Engineer: The target is tRNA-Thr(GGU) m(6)t(6)A37 methyltransferase TsaA, from the Terrabacteria group.

Target sequence: MKDIKIQAIATVLKNEGQATIVLDEKYRQALLGLAGFSHLQMIWWAHEFDEPEMREITVMPAPYKKGPAEMGIFATRSPIRPNLLALSTVQVEAIDFDKGRLTVSGCDAHEGTPVLDLKPYTPSEDRIENPVVPEWCSHWPKSVETTGDFDWASEFNF

Starting nanobody, numbered sequentially along the chain: QVQLVESGGGLVQAGGSLRLSCAASGIRIRFYNMGWYRQAPGKERELVAGISAFYDITYYADSVKGRFTISRDNAKNTVYLQMNSLKPEDTAVYYCAAKSPVVVSKEYWGQGTQVTVSS

Computed backbone of the complex, before any changes:
């Protein structure tokens, strides 16, 4: 298989529960037209977990307390995976187009995290009205707005 | 060679505070569920506090909730246990443990540090 080269387009800065996505100057114009979208899909690299032997792992033992005894990495949202791509839906609080800075909330990436891409959240592409999931996670919140109230400590082993 | 080295134990009066440290070498704690366990004489070893590998989800035994705080510093490769409002019942040997969430049965233990709380 061919190697694929990806370059970071921004870096995350953290400010008291909010994050700022700071674009490399060469990509600032790529924000044109983003005003008015309330949410973005942020694609970022989980660089803190980037170790060769960890990238070889394809199966995890019991990643979820109520789930199967083994799960393939692609059935999980574990940061341990062959390509450490992470996907977060973030809420846009402000855009500084001149400086290429987006202030967002709901961002779980740490200070200094490389951002690889941004896409606007659009319901026509991103929302499935009636998704089906396995029974072991059927009790999980139905939208991002209610995940903060849920007891995730009782669900995860990672 | 993997080592977990506990420090910060000692003798303290009831109501006092101690901060335990667990310095790791040979592994990066970023990849492990880290935990503090304790064992008093004649008793079973019990999990006191834990912090998960990837999302820093914390656990506390009921007997220590509100008094103890676990934290990790991945840059220093060190896990801490802040113990406040100590009671004589907290007297035990405290052990640091690292348990892999991705490799079955891969775990490491420290040698322990004594905490003695006098009345």

Analyst: All structures and effects here come from computational prediction, with no binding measurements behind them.

Engineer: What does R28S+F54I+Y55L do to the nanobody?

Analyst: It is predicted to destabilize the complex severely, and no reliable binding mode emerges. In the parent sequence, R28 in CDR1 forms a salt bridge with target E51. In CDR2, F54 rests against target F49, P79, I80 and F158, while Y55 hydrogen-bonds to the backbone of target R77. Removing the charge and both rings together may cost too much.

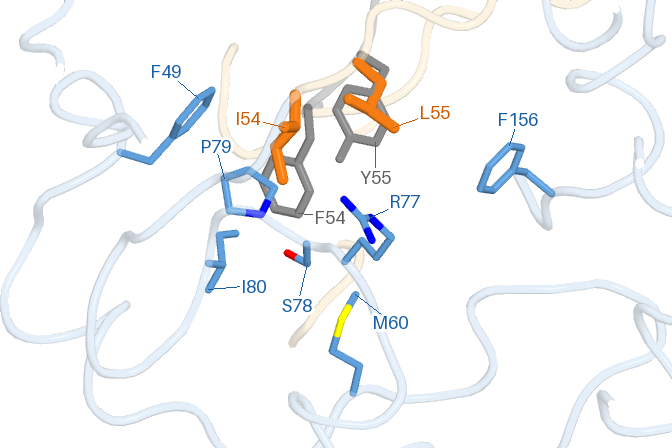
F54I and Y55L near target F49, R77, P79 and I80, with old side chains gray, new ones orange and target residues blue. Only one of the repeated predictions is pictured each time, with dashes for its possible hydrogen bonds; the description keeps to bonds found in a majority of the models.

Engineer: How about R28D+R30Y+F31I, all in CDR1?

Analyst: The predicted effect is strongly negative, with no dependable placement of the nanobody. Its R28 and R30 normally pair with target E51 and E48, and F31 lies against target F49, E51, M54 and I80. Both positive charges go, and aspartate could repel this acidic patch.

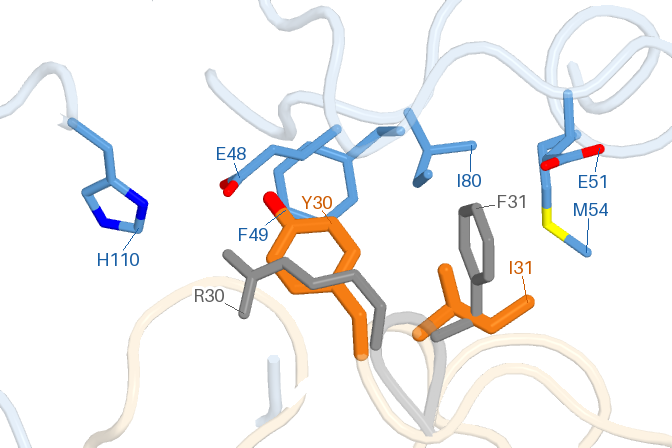
F31I and R30Y, overlaid on the parent pose, near target E48, F49, E51 and M54.

Engineer: And N33F+Y55S+I57Y?

Analyst: The calculation is essentially neutral. Binder position 33 loses its hydrogen bond to the backbone of target N157. S55 gives up the bond to target R77 but makes one to the F158 backbone, and Y57 covers target W152, A153 and F156 as isoleucine does. A ring at 55 seems dispensable here. The parent sequence stays.

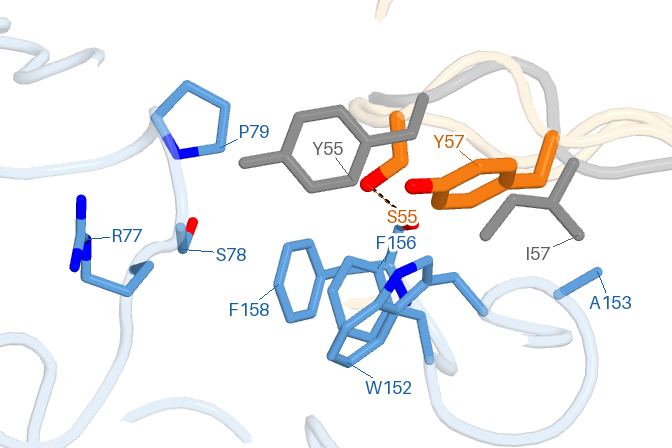
Y55S and I57Y beside target R77, W152, A153, F156 and F158.

Engineer: What happens with R30G+F31Y+F54M+V102I?

Analyst: Affinity is expected to stay about the same. Glycine removes the salt bridge to target E48, while binder Y31 keeps most of the old contacts. The binder's new M54 fits against target F49, M60, P79 and I80, suggesting that a flexible hydrophobic chain can replace the ring. In CDR3, I102 trades target M60 for I80. Nothing is carried forward.

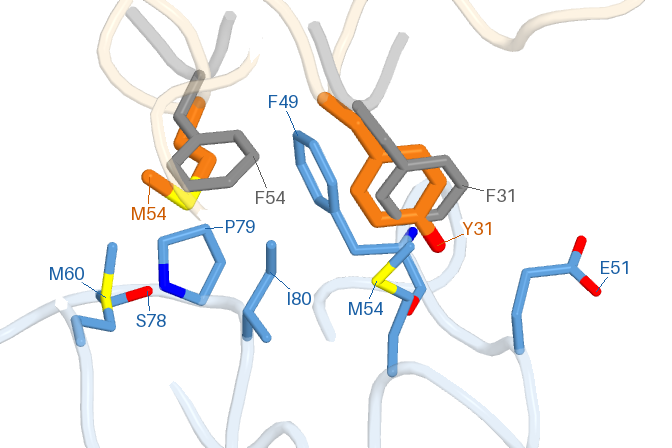
F31Y and F54M among target F49, E51, M54, M60 and I80.

Engineer: Where does F54R+Y55V+I57M+V104D land?

Analyst: It is heavily disfavored by the calculation, which finds no convincing pose. Binder F54 sits in a hydrophobic patch and V104 touches target P61. Putting charges at these nonpolar contacts is a plausible cause, although the changes at 55 and 57 may contribute.

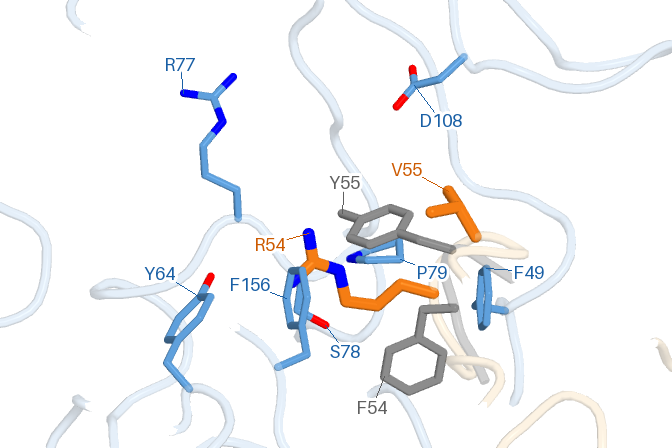
F54R and Y55V near target F49, R77, P79 and F156.

Engineer: What about A53S+Y55F+I57F+V104L?

Analyst: The predicted effect is negligible. Binder S53 only grazes target F49, and F55, lacking the hydroxyl, loses the hydrogen bond to target R77. F57 keeps the contacts with target W152, A153 and F156, and L104 still meets P61. Both sites apparently accept larger hydrophobic groups, but the parent sequence stands.

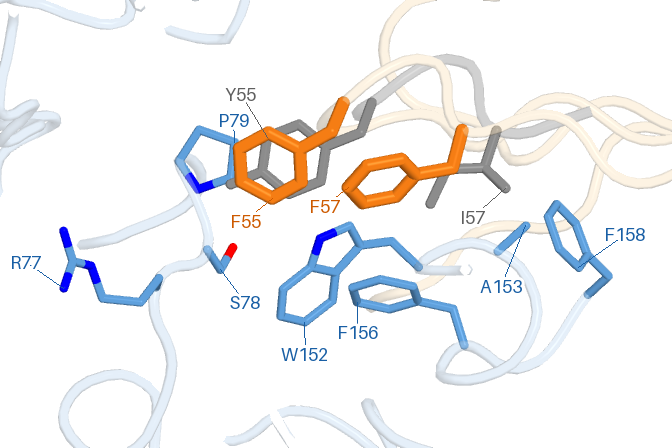
I57F and Y55F beside target R77, P79, W152, A153 and F156.

Engineer: How does A53G+P101W+V104P fare?

Analyst: It is predicted to stabilize the complex. Binder P101 in CDR3 contacts just target F158, whereas tryptophan spreads across F49, M60, P79, I80 and F158. P104 retains target P61, and G53 makes little contact. Binder Y55 exchanges its R77 hydrogen bond for a backbone bond with target F158. Filling the hydrophobic patch may help, though the mutations are not separated. This becomes the parent sequence.

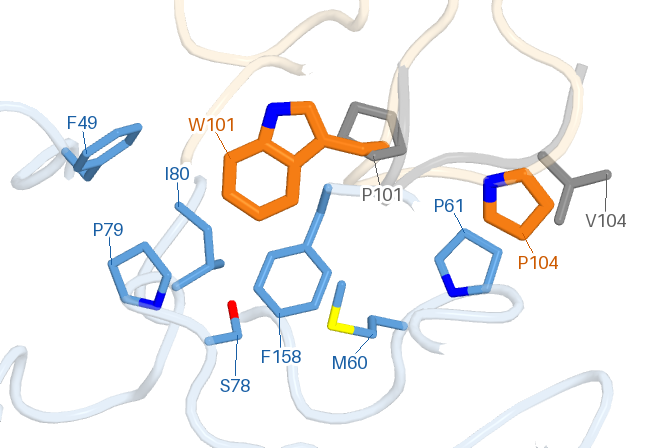
P101W and V104P with target F49, M60, P61, P79, I80 and F158.

Engineer: On that background, what does R30K+S52G+Y55I do?

Analyst: It is expected to reduce affinity sharply, and the pose becomes uncertain. In the parent sequence, R30 hydrogen-bonds to the backbone of target E48, while S52 and Y55 both bond to and contact F158, the target's terminal residue. Lysine preserves the charge, so disturbing the hold on that tail is one possible explanation.

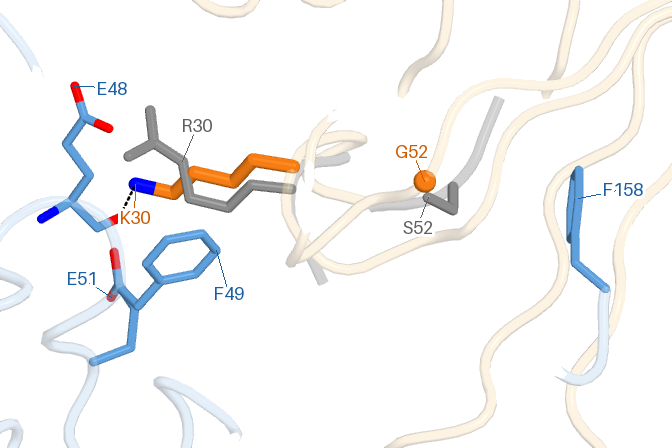
R30K and S52G near target E48, F49, E51 and F158.

Engineer: And S52K+G53A+I57Y+V102N?

Analyst: The calculation strongly disfavors it and gives no trustworthy arrangement. Lysine may crowd target F158 where the binder's small S52 fits. Asparagine brings a polar group to where V102 touches target M54, I57 and I80. Binder A53 and Y57 appear in earlier tolerated sequences, making them less obvious suspects.

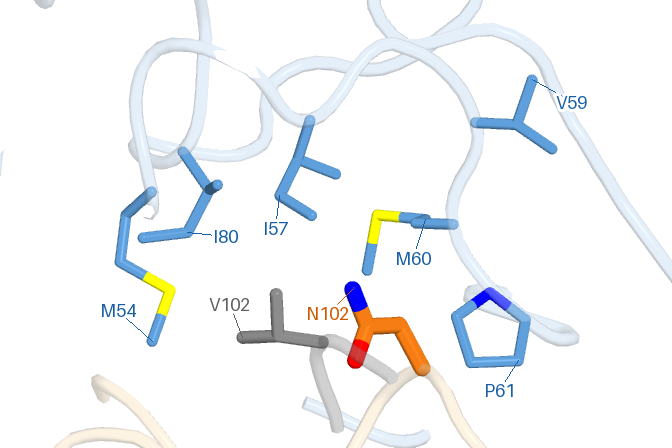
V102N, overlaid on the parent pose, near target M54, I57, M60 and I80.

Engineer: What is the effect of R28K+N33L+F54L+I57D?

Analyst: A large destabilization is predicted, without a well-defined complex. Leucine cannot reproduce binder N33's side-chain hydrogen bonding, and L54 offers less surface to target F49 and P79. Aspartate puts a charge where binder I57 meets target A153 and F156, which is probably costly. K28 keeps its positive charge.

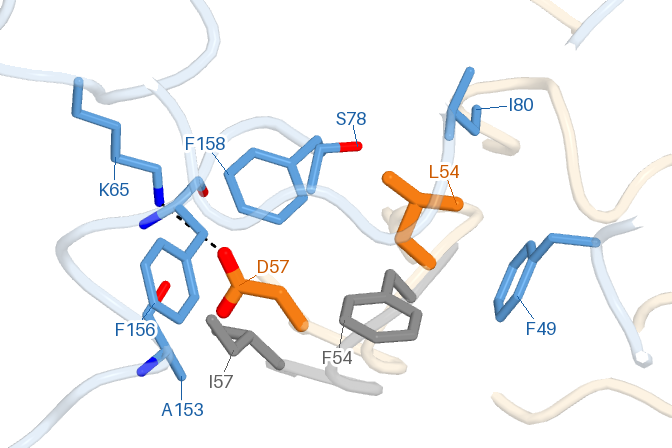
F54L and I57D near target F49, I80, A153 and F156.

Engineer: How about R28F+F54Y+W101V+V102F?

Analyst: The predicted effect is very negative, with no credible docking. The binder loses the charge that pairs with target E51, and valine cannot span the patch W101 covers. A hydroxyl at 54 and a ring at 102 might also fit poorly in their nonpolar surroundings.

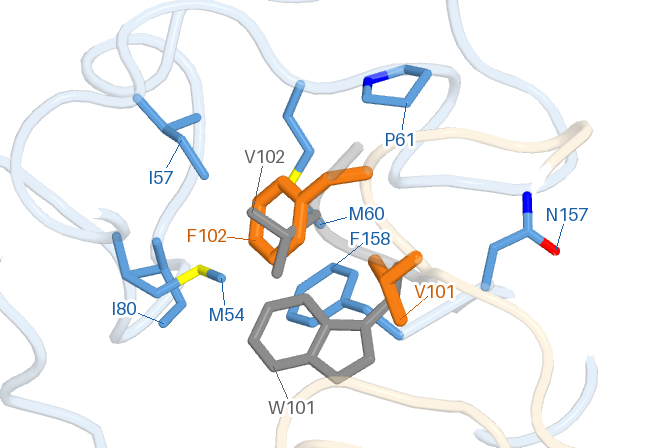
V102F and W101V near target M54, I57, M60, I80 and F158.

Engineer: What comes of R28I+F31L+I57L+W101H?

Analyst: Affinity is expected to fall steeply, and the binding mode is unresolved. Again the partner for target E51 disappears. Binder F31 and W101, which both touch target F49 and I80, also shrink, so the electrostatic and hydrophobic contacts may weaken together.

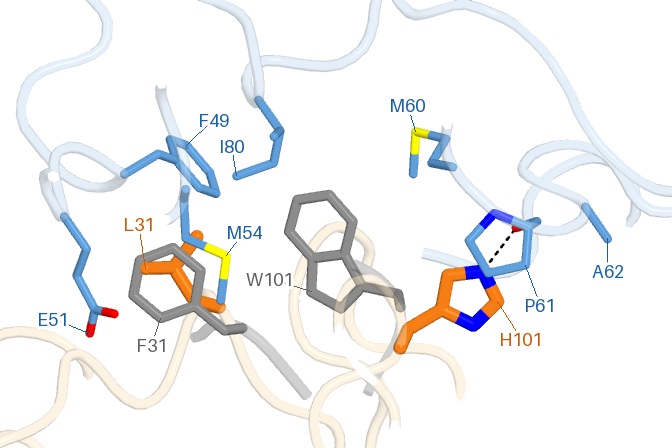
W101H and F31L near target F49, E51, M54, M60 and I80.

Engineer: And S52I+F54Y+Y55L+V102L?

Analyst: This design is predicted to destabilize the complex greatly, leaving no reliable pose. Isoleucine removes the hydroxyl of binder S52, which bonds to the backbone of target F158, and the neighboring F54 and Y55 contacts with that residue may be disturbed. As with the other unplaced designs, the responsible mutation cannot be identified.

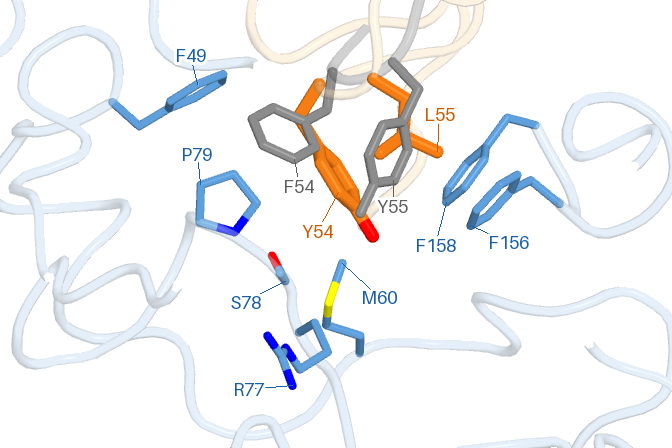
F54Y and Y55L near target F49, R77, P79, F156 and F158.

Engineer: What does F31L+Y55G+W101P do?

Analyst: It is disfavored by the calculation, and the nanobody shifts. Of the old F31 contacts, L31 keeps only target F49. G55 has no persistent contact, P101 merely brushes target M60 and P61, and binder S52 lets go of target F158. A regained salt bridge from binder R30 to target E48 apparently cannot offset the lost packing.

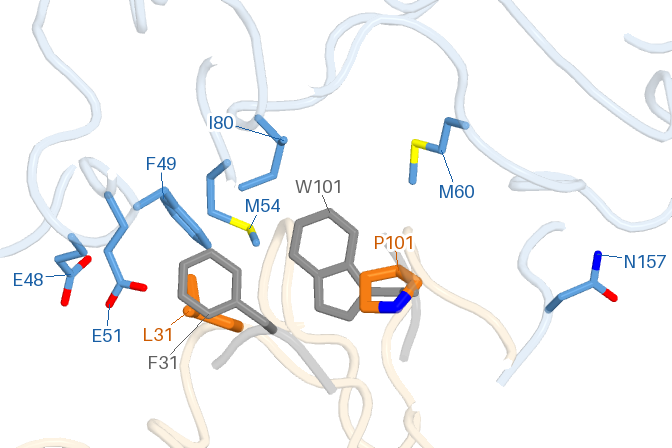
W101P and F31L near target F49, E51, M54, M60 and I80.

Engineer: What about R28K+T58I+W101P+V103N?

Analyst: It is expected to enhance affinity and becomes the parent sequence. Binder K28 preserves the salt bridge with target E51, I58 lightly touches target A153, and N103 makes no lasting contact. P101 gives up the tryptophan's broad packing, but binder F54 gains target M60, N33 gains F158, and R30 forms a salt bridge with E48. The contacts do not clearly explain the gain. Since W101P also appears in the preceding design, its loss there may owe more to F31L or Y55G.

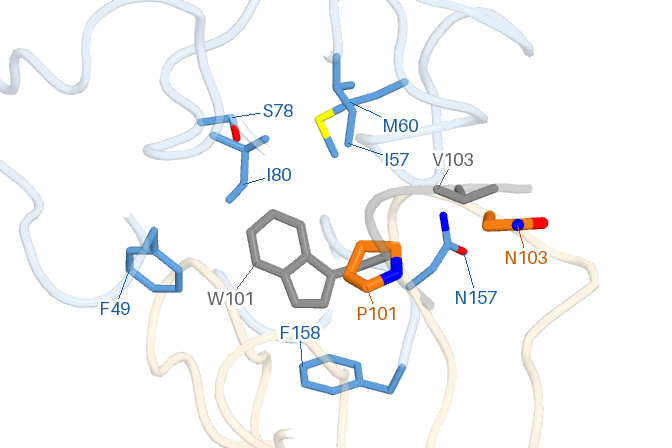
W101P and V103N near target F49, I57, M60, I80 and F158.

Engineer: Which design is best overall?

Analyst: That last one, which carries R28K+A53G+T58I+V103N+V104P relative to the start, with proline restored at 101. The calculation favors it strongly over the starting nanobody, although its interface is predicted with only moderate confidence.

Final sequence: QVQLVESGGGLVQAGGSLRLSCAASGIKIRFYNMGWYRQAPGKERELVAGISGFYDIIYYADSVKGRFTISRDNAKNTVYLQMNSLKPEDTAVYYCAAKSPVNPSKEYWGQGTQVTVSS

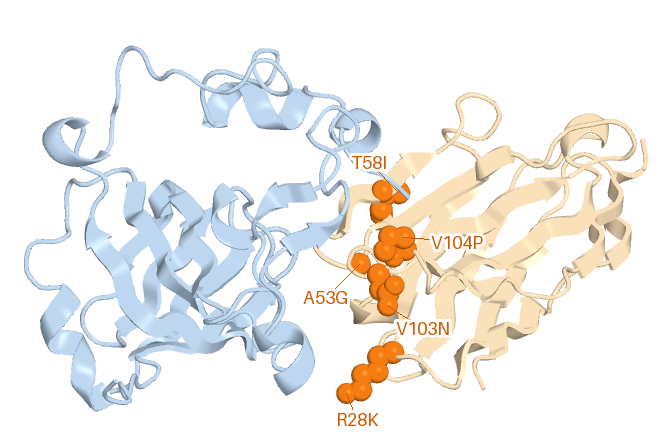
The whole final complex, with the target pale blue, the binder pale orange and side chains differing from the start as orange spheres.

Engineer: So what does this target want from a binder?

Analyst: The predictions favor a hydrophobic center with positive charge at its edge. Arginine or lysine at binder position 28 pairs with target E51, and R30 pairs with E48, though that bridge can be spared. An aromatic at 31 and phenylalanine or methionine at 54 cover the patch around target F49.

Along the target's tail, the calculation prefers a small serine at 52 and isoleucine or an aromatic at 57, against W152, A153 and F156. Position 55 accepts tyrosine, phenylalanine or serine. In the final model, binder N33 and Y55 hydrogen-bond to the target backbone, D56 bonds to target H110, and L47 and Y59 help enclose target F158. In CDR3, valine or isoleucine suits 102 and a nonpolar residue suits 104, while tryptophan at 101 is optional.

The predictions argue against removing the positive charge at 28, placing charged or polar groups at the hydrophobic sites 54, 57, 102 and 104, enlarging 52, or stripping several rings at once. These cautions are inferences, because every design changes several positions together.